A binder for the bacterial ribosomal silencing factor RsfS faces a mixed chemical problem: the site combines aromatic and aliphatic side chains, which favor burial, with acidic ones, which need water or polar partners. The binder here is a nanobody. All structures and binding effects below are computed estimates that only experiments could confirm.

Target sequence: MVLERPSAALVATAARACREKKAEDLVALDVRGLTSLAEVFLLCSGGSARQVKAIADEVAQRMKAAGFRLLGAEGVREAVWVLLDYGDLVVHIFERETRAFYDLERLWGEAPRLALEGETPTAA

Starting nanobody: QVQLQESGGGLVQAGGSLRLSCAASGGTVIINVMGWFRQAPGKEREFVAASNRPFGSTYYADSVRGRFTISRDNAKNTVYLEMNSLKPEDTAVYYCAANYLVTVRPYRPENYQFWGQGTQVTVSS

The predicted pose of the binder on its target:
Amino acid sequence: MVLERPSAALVATAARACREKKAEDLVALDVRGLTSLAEVFLLCSGGSARQVKAIADEVAQRMKAAGFRLLGAEGVREAVWVLLDYGDLVVHIFERETRAFYDLERLWGEAPRLALEGETPTAA
Amino acid sequence: QVQLQESGGGLVQAGGSLRLSCAASGGTVIINVMGWFRQAPGKEREFVAASNRPFGSTYYADSVRGRFTISRDNAKNTVYLEMNSLKPEDTAVYYCAANYLVTVRPYRPENYQFWGQGTQVTVSS
């Protein structure tokens, strides 16, 4: 079962872009009630700075084409951790080693994981 | 669990300088954002400055840009605020704030999980 949410279009668009660039370990976390930074964190990994940059560029292009405004970004130059803030959605794109080092999923282990396009929904 | 301890506040003449420090302790996870807010009597708490650890970026309120400098010692989990060219309108209680998660909107107080007790800065004419 897929949860209905205001951010669903943001998440679907960003997740599709990540997959087009072969992002790894794509995870969507429902962070409502746990932080005010967003409603959803979308996390994924690339195997190199080049791939992280390619994922970030694709997300930015697809989100812009869909009419979603980027509020801010960090980390695009070095591409070891790219943060793209769309308000209700924050996209985190990591190089693999950097993701393991910061381990954001451990901080948010209580957050429900959202089903992404083509995944089996998780009951709430 | 994370505890923040400010120091360095006090009384200073206009045009003078102060350095605030804020040390974080008690947590087991990297604190990625540390910053400063201030609150004068009868006013809302307002953003002063913030530092994002992983990106090396710093943010400043327009009212302090060019006069205040935020810096950070990650080995000590400590953030500093160098305040120069102080004005009477800088008089406030200064609060340290911290968050495990990075943000591009560090000026919003609701984005911070941990807060210090505050330190008084008074700038006399």

Numbering runs sequentially along each chain, with no antibody scheme. Substitutions are always in the binder, and each trial is compared with the current lead, initially the starting nanobody.

Trial 1. What does S57K do in CDR2, where serine hydrogen-bonds to target Glu74?

Result: The predicted effect is negative. No reliable pose emerges, so the complementary charge alone appears insufficient in this setting.

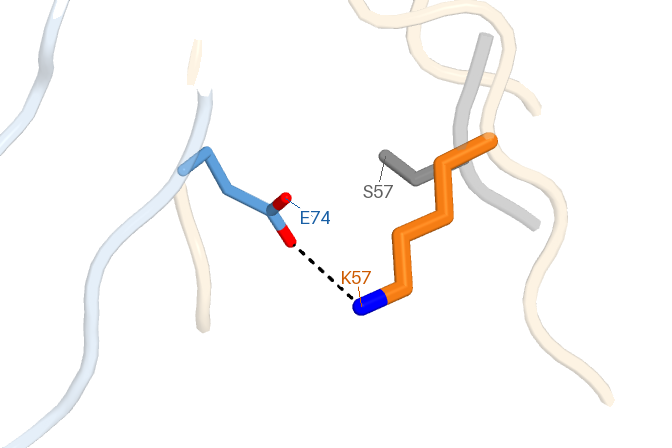
S57K near target Glu74, with the old side chain gray, the new one orange and target residues blue. In every panel, a dashed line is a polar contact in that particular model; the text follows the consensus of the predictions, so the two can differ.

Trial 2. What follows from I31A+V102Y, when Ile31 in CDR1 has no steady contact and Val102 in CDR3 rests on target Trp81 and Leu83?

Result: The predicted effect is strongly negative, and the binder cannot be placed confidently. Tyrosine may crowd the strand surface, but either substitution could be responsible.

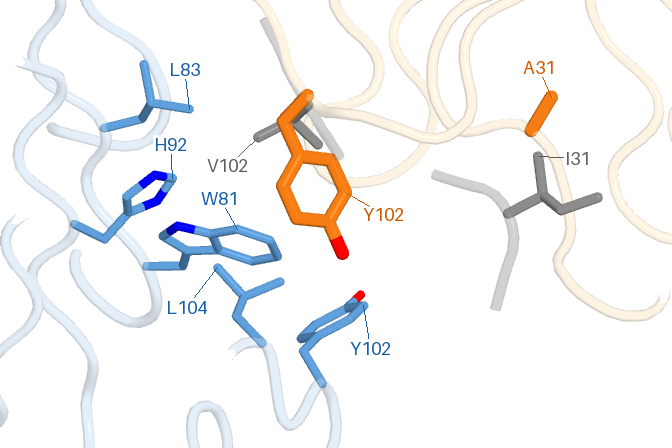
I31A+V102Y with target Trp81, Leu83, His92, Tyr102 and Leu104.

Trial 3. How does N111Q fare in CDR3, where asparagine hydrogen-bonds to target Ser36 and touches Leu37?

Result: It has a negative predicted effect. Glutamine still touches Leu37, but binder residues 110 and 111 both lose their bonds to Ser36. Binder Leu101 and Thr103 leave Leu37 as Glu110 meets it, suggesting that the longer amide shifts the loop.

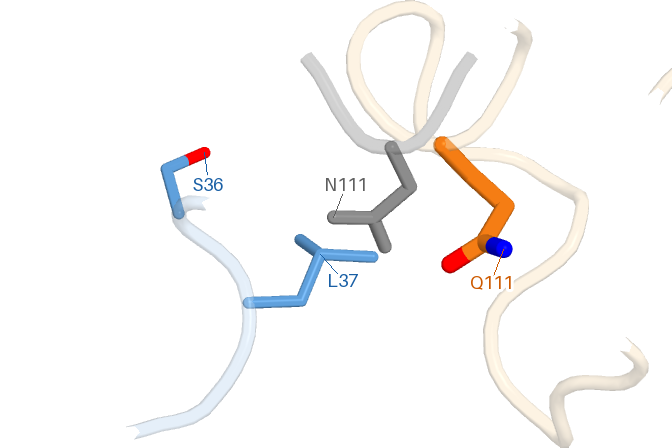
N111Q beside target Ser36 and Leu37.

Trial 4. What about I30F+N111H, replacing the CDR1 isoleucine that lies against target Phe101 and Tyr102, and the asparagine at target Ser36 and Leu37?

Result: The predicted effect is neutral. Binder Phe30 only grazes target Phe101, and His111 keeps Leu37 without the Ser36 bond. Binder Arg105 gains target Leu71, which may offset these losses.

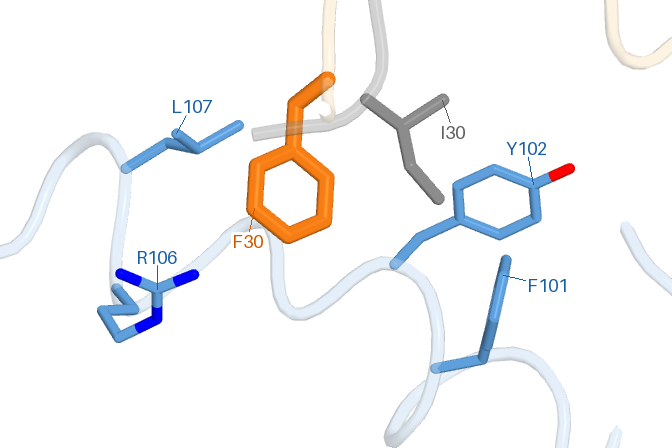
I30F with target Phe101, Tyr102, Arg106 and Leu107.

Trial 5. What happens with V104T in CDR3, where valine covers target Gly72, Ala73, Glu74 and Asp85?

Result: The prediction is essentially unchanged. The similarly shaped threonine hydrogen-bonds to Asp85 but loses Glu74, and binder Arg105 loses its bond to the target's Leu37 backbone, plausibly an even trade.

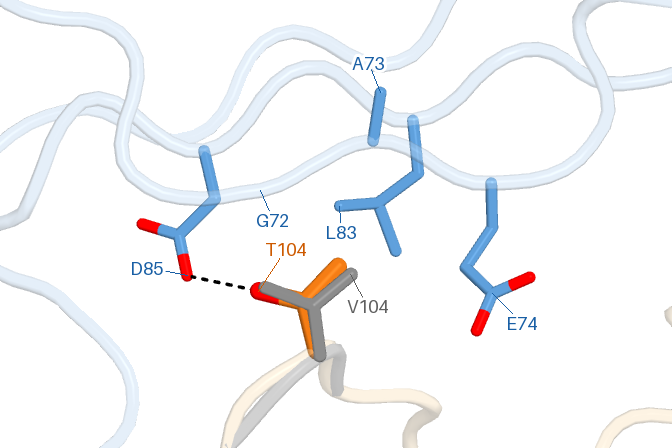
V104T against target Gly72, Ala73, Glu74, Leu83 and Asp85.

Trial 6. What does R105G do, given that this CDR3 arginine forms a salt bridge with target Asp85 and a hydrogen bond to the Leu37 backbone?

Result: A large negative effect is predicted, with no dependable pose. Glycine can supply neither side-chain interaction and probably loosens the loop too.

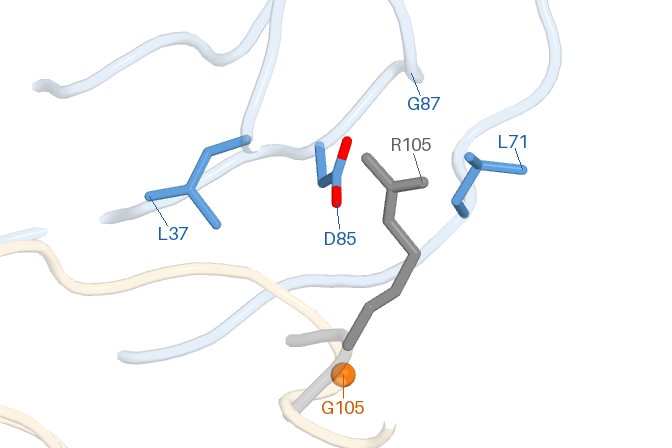
R105G laid onto the earlier design's pose, with target Leu37, Leu71, Asp85 and Gly87.

Trial 7. How does Y59V fare in CDR2, where tyrosine hydrogen-bonds to target Glu74?

Result: The predicted effect is negative, and the binder's placement becomes uncertain. Valine lacks both the reach and the hydroxyl, which may leave the carboxylate less well partnered.

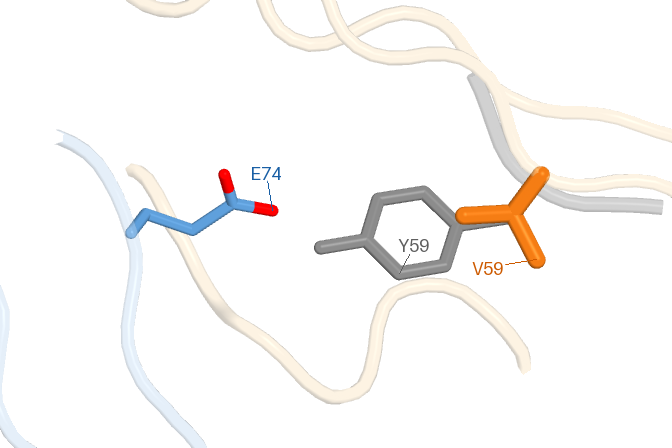
Y59V near target Glu74.

Trial 8. What comes of N52Q, at a CDR2 asparagine that only brushes target Glu74?

Result: This has a negative predicted effect and gives no trustworthy pose. So faint an original contact does not explain the outcome.

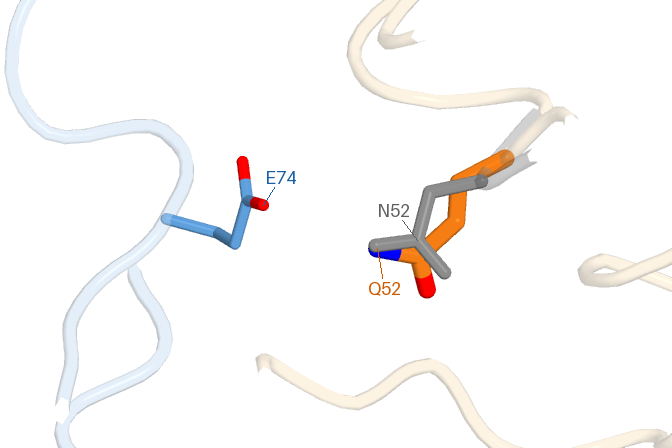
N52Q near target Glu74.

Trial 9. What about F55K, replacing the CDR2 ring that lies across target Glu74, Gly75, Trp81 and Leu83?

Result: The predicted effect is sharply negative, with no well-defined complex. Despite the nearby acid, a flexible, charged lysine probably cannot replace a flat ring over Trp81 and Leu83.

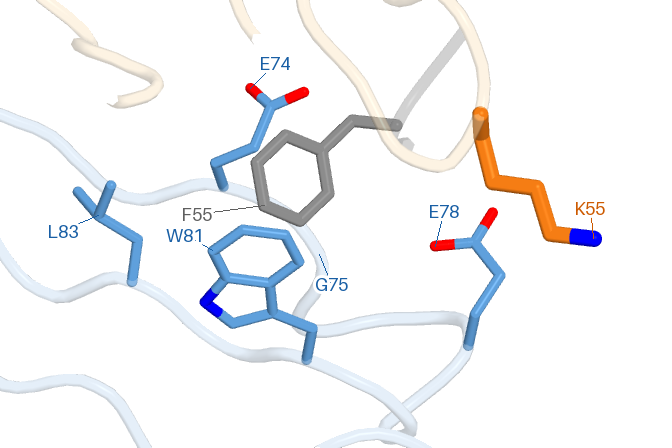
F55K with target Glu74, Gly75, Glu78, Trp81 and Leu83.

Trial 10. What does L101F do in CDR3, where leucine nestles against target Leu37, Phe41 and Trp108?

Result: The predicted effect is positive, and this becomes the current lead. The ring keeps Phe41 and Trp108 and trades Leu37 for Thr35 and Leu107, while binder Arg105 gains target Leu71. A broader aromatic side chain likely fills this hydrophobic patch better.

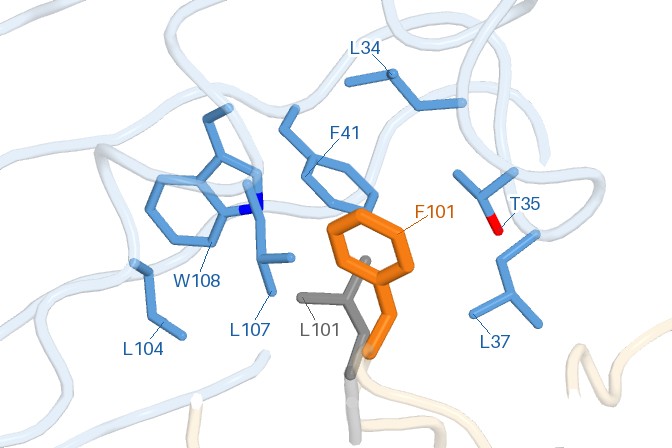
L101F among target Leu34, Thr35, Leu37, Phe41, Leu104, Leu107 and Trp108.

Trial 11. How does T28N+V102Y fare, when Thr28 in CDR1 skims target Arg106 and Val102 sits on target Trp81 and Leu83?

Result: The prediction shows a strongly negative effect and no settled pose. V102Y is common to this trial and trial 2, making it the likelier cause, though it is not isolated.

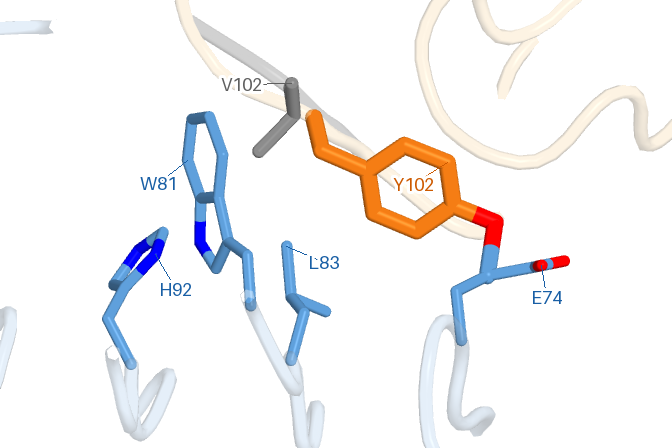
V102Y with target Glu74, Trp81, Leu83 and His92.

Trial 12. What happens with P106F, at a CDR3 proline without steady target contact?

Result: Its predicted effect is negative. The ring finds no lasting partner, binder Ile30 loses target Phe101 and Tyr102, and binder Arg105 loses target Leu71. Proline may help by holding the loop's shape.

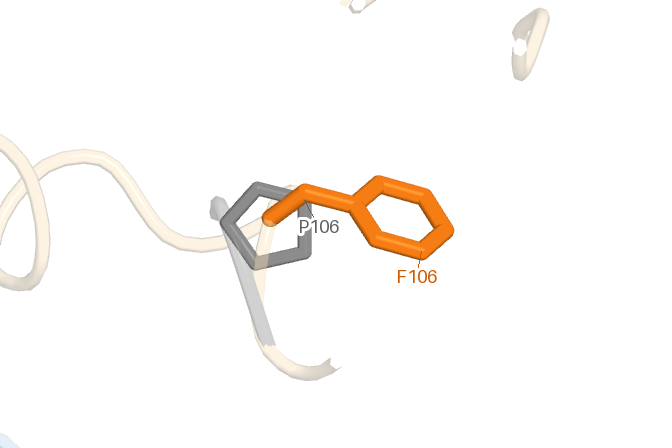
P106F, with no target residue close enough to draw.

Trial 13. What follows from P54S+V104T, where the CDR2 proline touches target Trp81 and Tyr102, and the valine covers target Gly72 to Glu74 and Asp85?

Result: The predicted effect is neutral. Ser54 keeps only Trp81, and Thr104 again bonds to Asp85 while losing Glu74. Binder Ile30 shifts to target Asp103, and binder Phe101 swaps target Trp108 for Leu37, so gains and losses may balance.

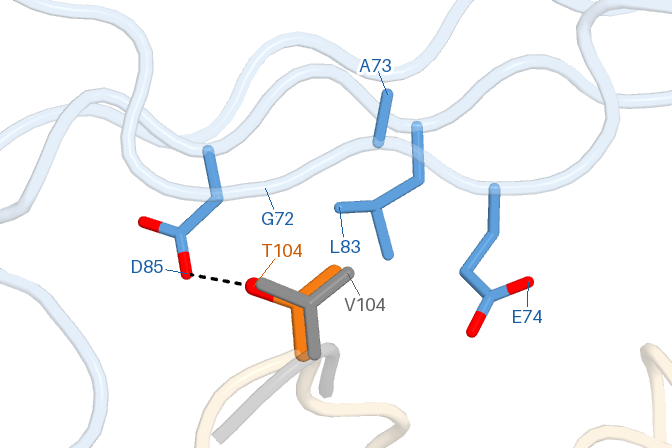
V104T with target Gly72, Ala73, Glu74, Leu83 and Asp85.

Trial 14. What about V102L+R108T, changing the valine on target Trp81 and Leu83 and a CDR3 arginine with no steady contact?

Result: The pair has a large negative predicted effect. Leu102 keeps both partners and Thr108 has none, while binder Phe55 loses target Leu83 and Arg105 loses target Leu71. Leucine may displace its neighbors, or the arginine may support the loop; the contacts do not settle it.

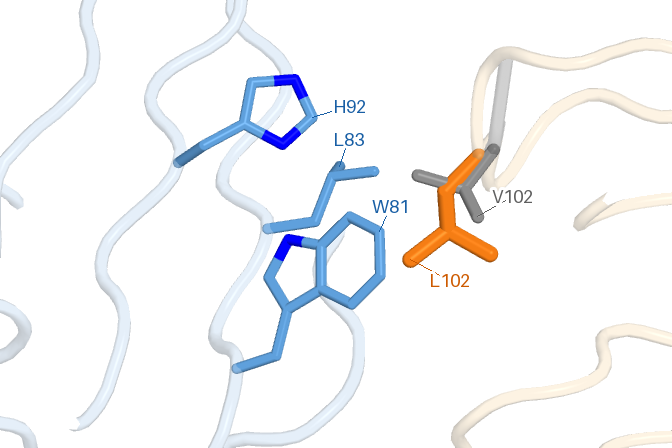
V102L with target Trp81, Leu83 and His92.

Trial 15. What does I30W+N32F do in CDR1, where isoleucine touches target Phe101 and Tyr102, and asparagine now only grazes target Trp81, Tyr102 and Leu104?

Result: A positive effect is predicted, and both substitutions join L101F in the current lead. Trp30 keeps the old partners, adds Leu107 and hydrogen-bonds to the target's Tyr102 backbone. Phe32 turns the three faint contacts into firm packing. Together the rings probably bury more hydrophobic surface, but neither can be credited alone.

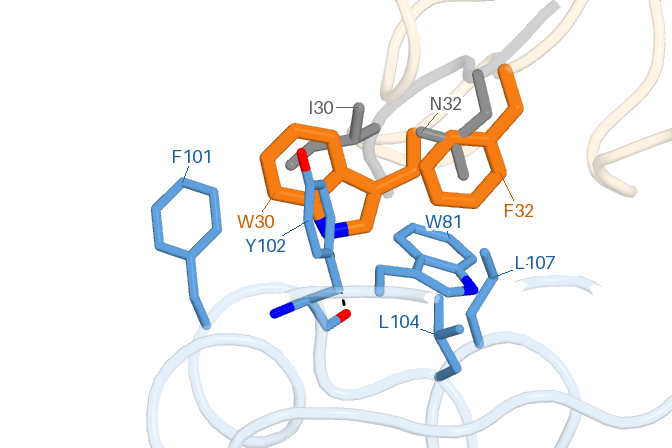
I30W+N32F against target Trp81, Phe101, Tyr102, Leu104 and Leu107.

Trial 16. How does V102Y+R108T fare on this lead, with the valine on target Trp81 and Leu83 and the arginine lacking a steady partner?

Result: The predicted effect is heavily negative. Binder Tyr102 keeps both contacts and adds packing and a hydrogen bond to target Glu74, while Thr108 stays unengaged. These gains do not explain the outcome; strain from the larger ring or loss of the arginine might.

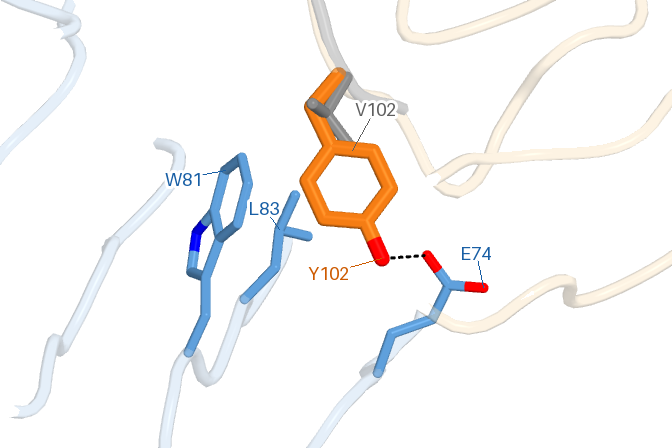
V102Y against target Glu74, Trp81 and Leu83.

Trial 17. What does P106F do here, where the proline still makes no steady contact?

Result: Again the predicted effect is negative, and the ring remains unpartnered. Binder Asn52 gains a bond to target Glu74, but CDR3 loses contacts with target Ser36, Leu71 and Glu74, consistent with a disturbed loop.

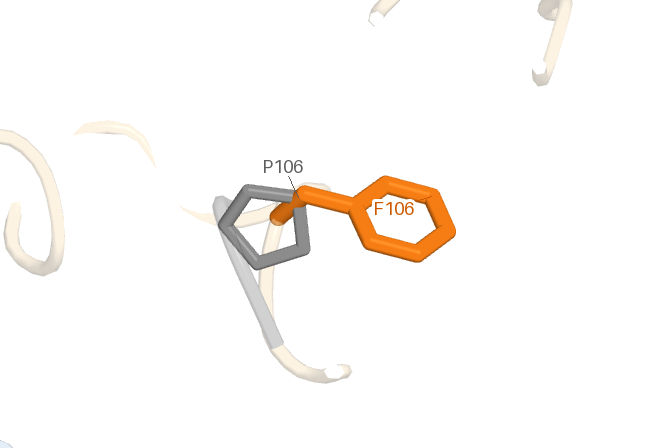
P106F, with no target residue within drawing range.

Trial 18. What comes of T28N+S57K, when Thr28 now has no steady contact and Ser57 hydrogen-bonds to target Glu74?

Result: No appreciable effect is predicted, so the current lead stays. Asn28 remains unengaged and Lys57 forms a salt bridge with Glu74. However, binder Tyr59 loses its Glu74 bond and Arg105 its bond to the target's Leu37 backbone, so lysine seems to exchange interactions more than add them.

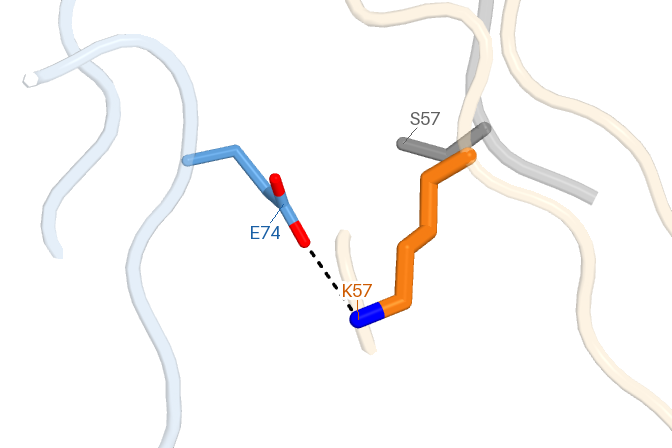
S57K beside target Glu74.

The best design overall carries I30W+N32F+L101F. Its predicted binding is far better than that of the start, and the modelled interface is moderately confident.

Final nanobody: QVQLQESGGGLVQAGGSLRLSCAASGGTVWIFVMGWFRQAPGKEREFVAASNRPFGSTYYADSVRGRFTISRDNAKNTVYLEMNSLKPEDTAVYYCAANYFVTVRPYRPENYQFWGQGTQVTVSS

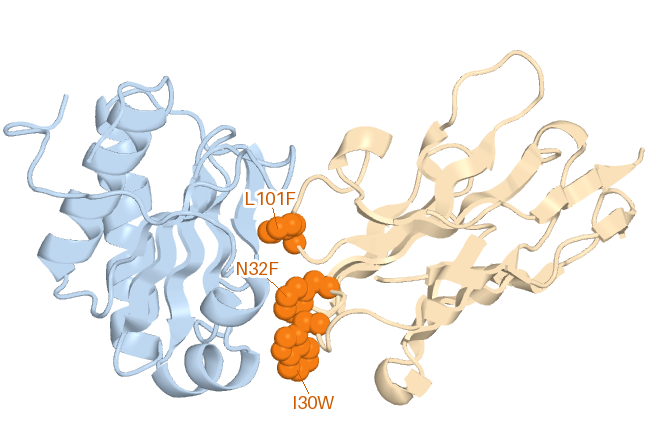
The final complex, target pale blue and binder pale orange, with side chains that differ from the start as orange spheres.

For this target, the predictions favor aromatic side chains over its hydrophobic surface. Binder Phe101 meets target Leu34, Thr35, Phe41 and Trp108; binder Trp30 and Phe32, tested as a pair, cover the helix around target Tyr102 and neighboring Trp81; and binder Phe55 lies over target Trp81 and Leu83. At the polar positions they favor Arg105 facing target Asp85, Ser57 and Tyr59 donating hydrogen bonds to target Glu74, and Asn111 at target Ser36. Binder position 104 accepts valine or threonine.

The predictions also favor keeping binder Val102 compact, although its larger replacements were only tested alongside other substitutions. They argue against lysine at binder position 55, glutamine at 52 or 111, valine at 59, glycine at 105 and phenylalanine in place of Pro106, and they show no benefit from lysine at 57.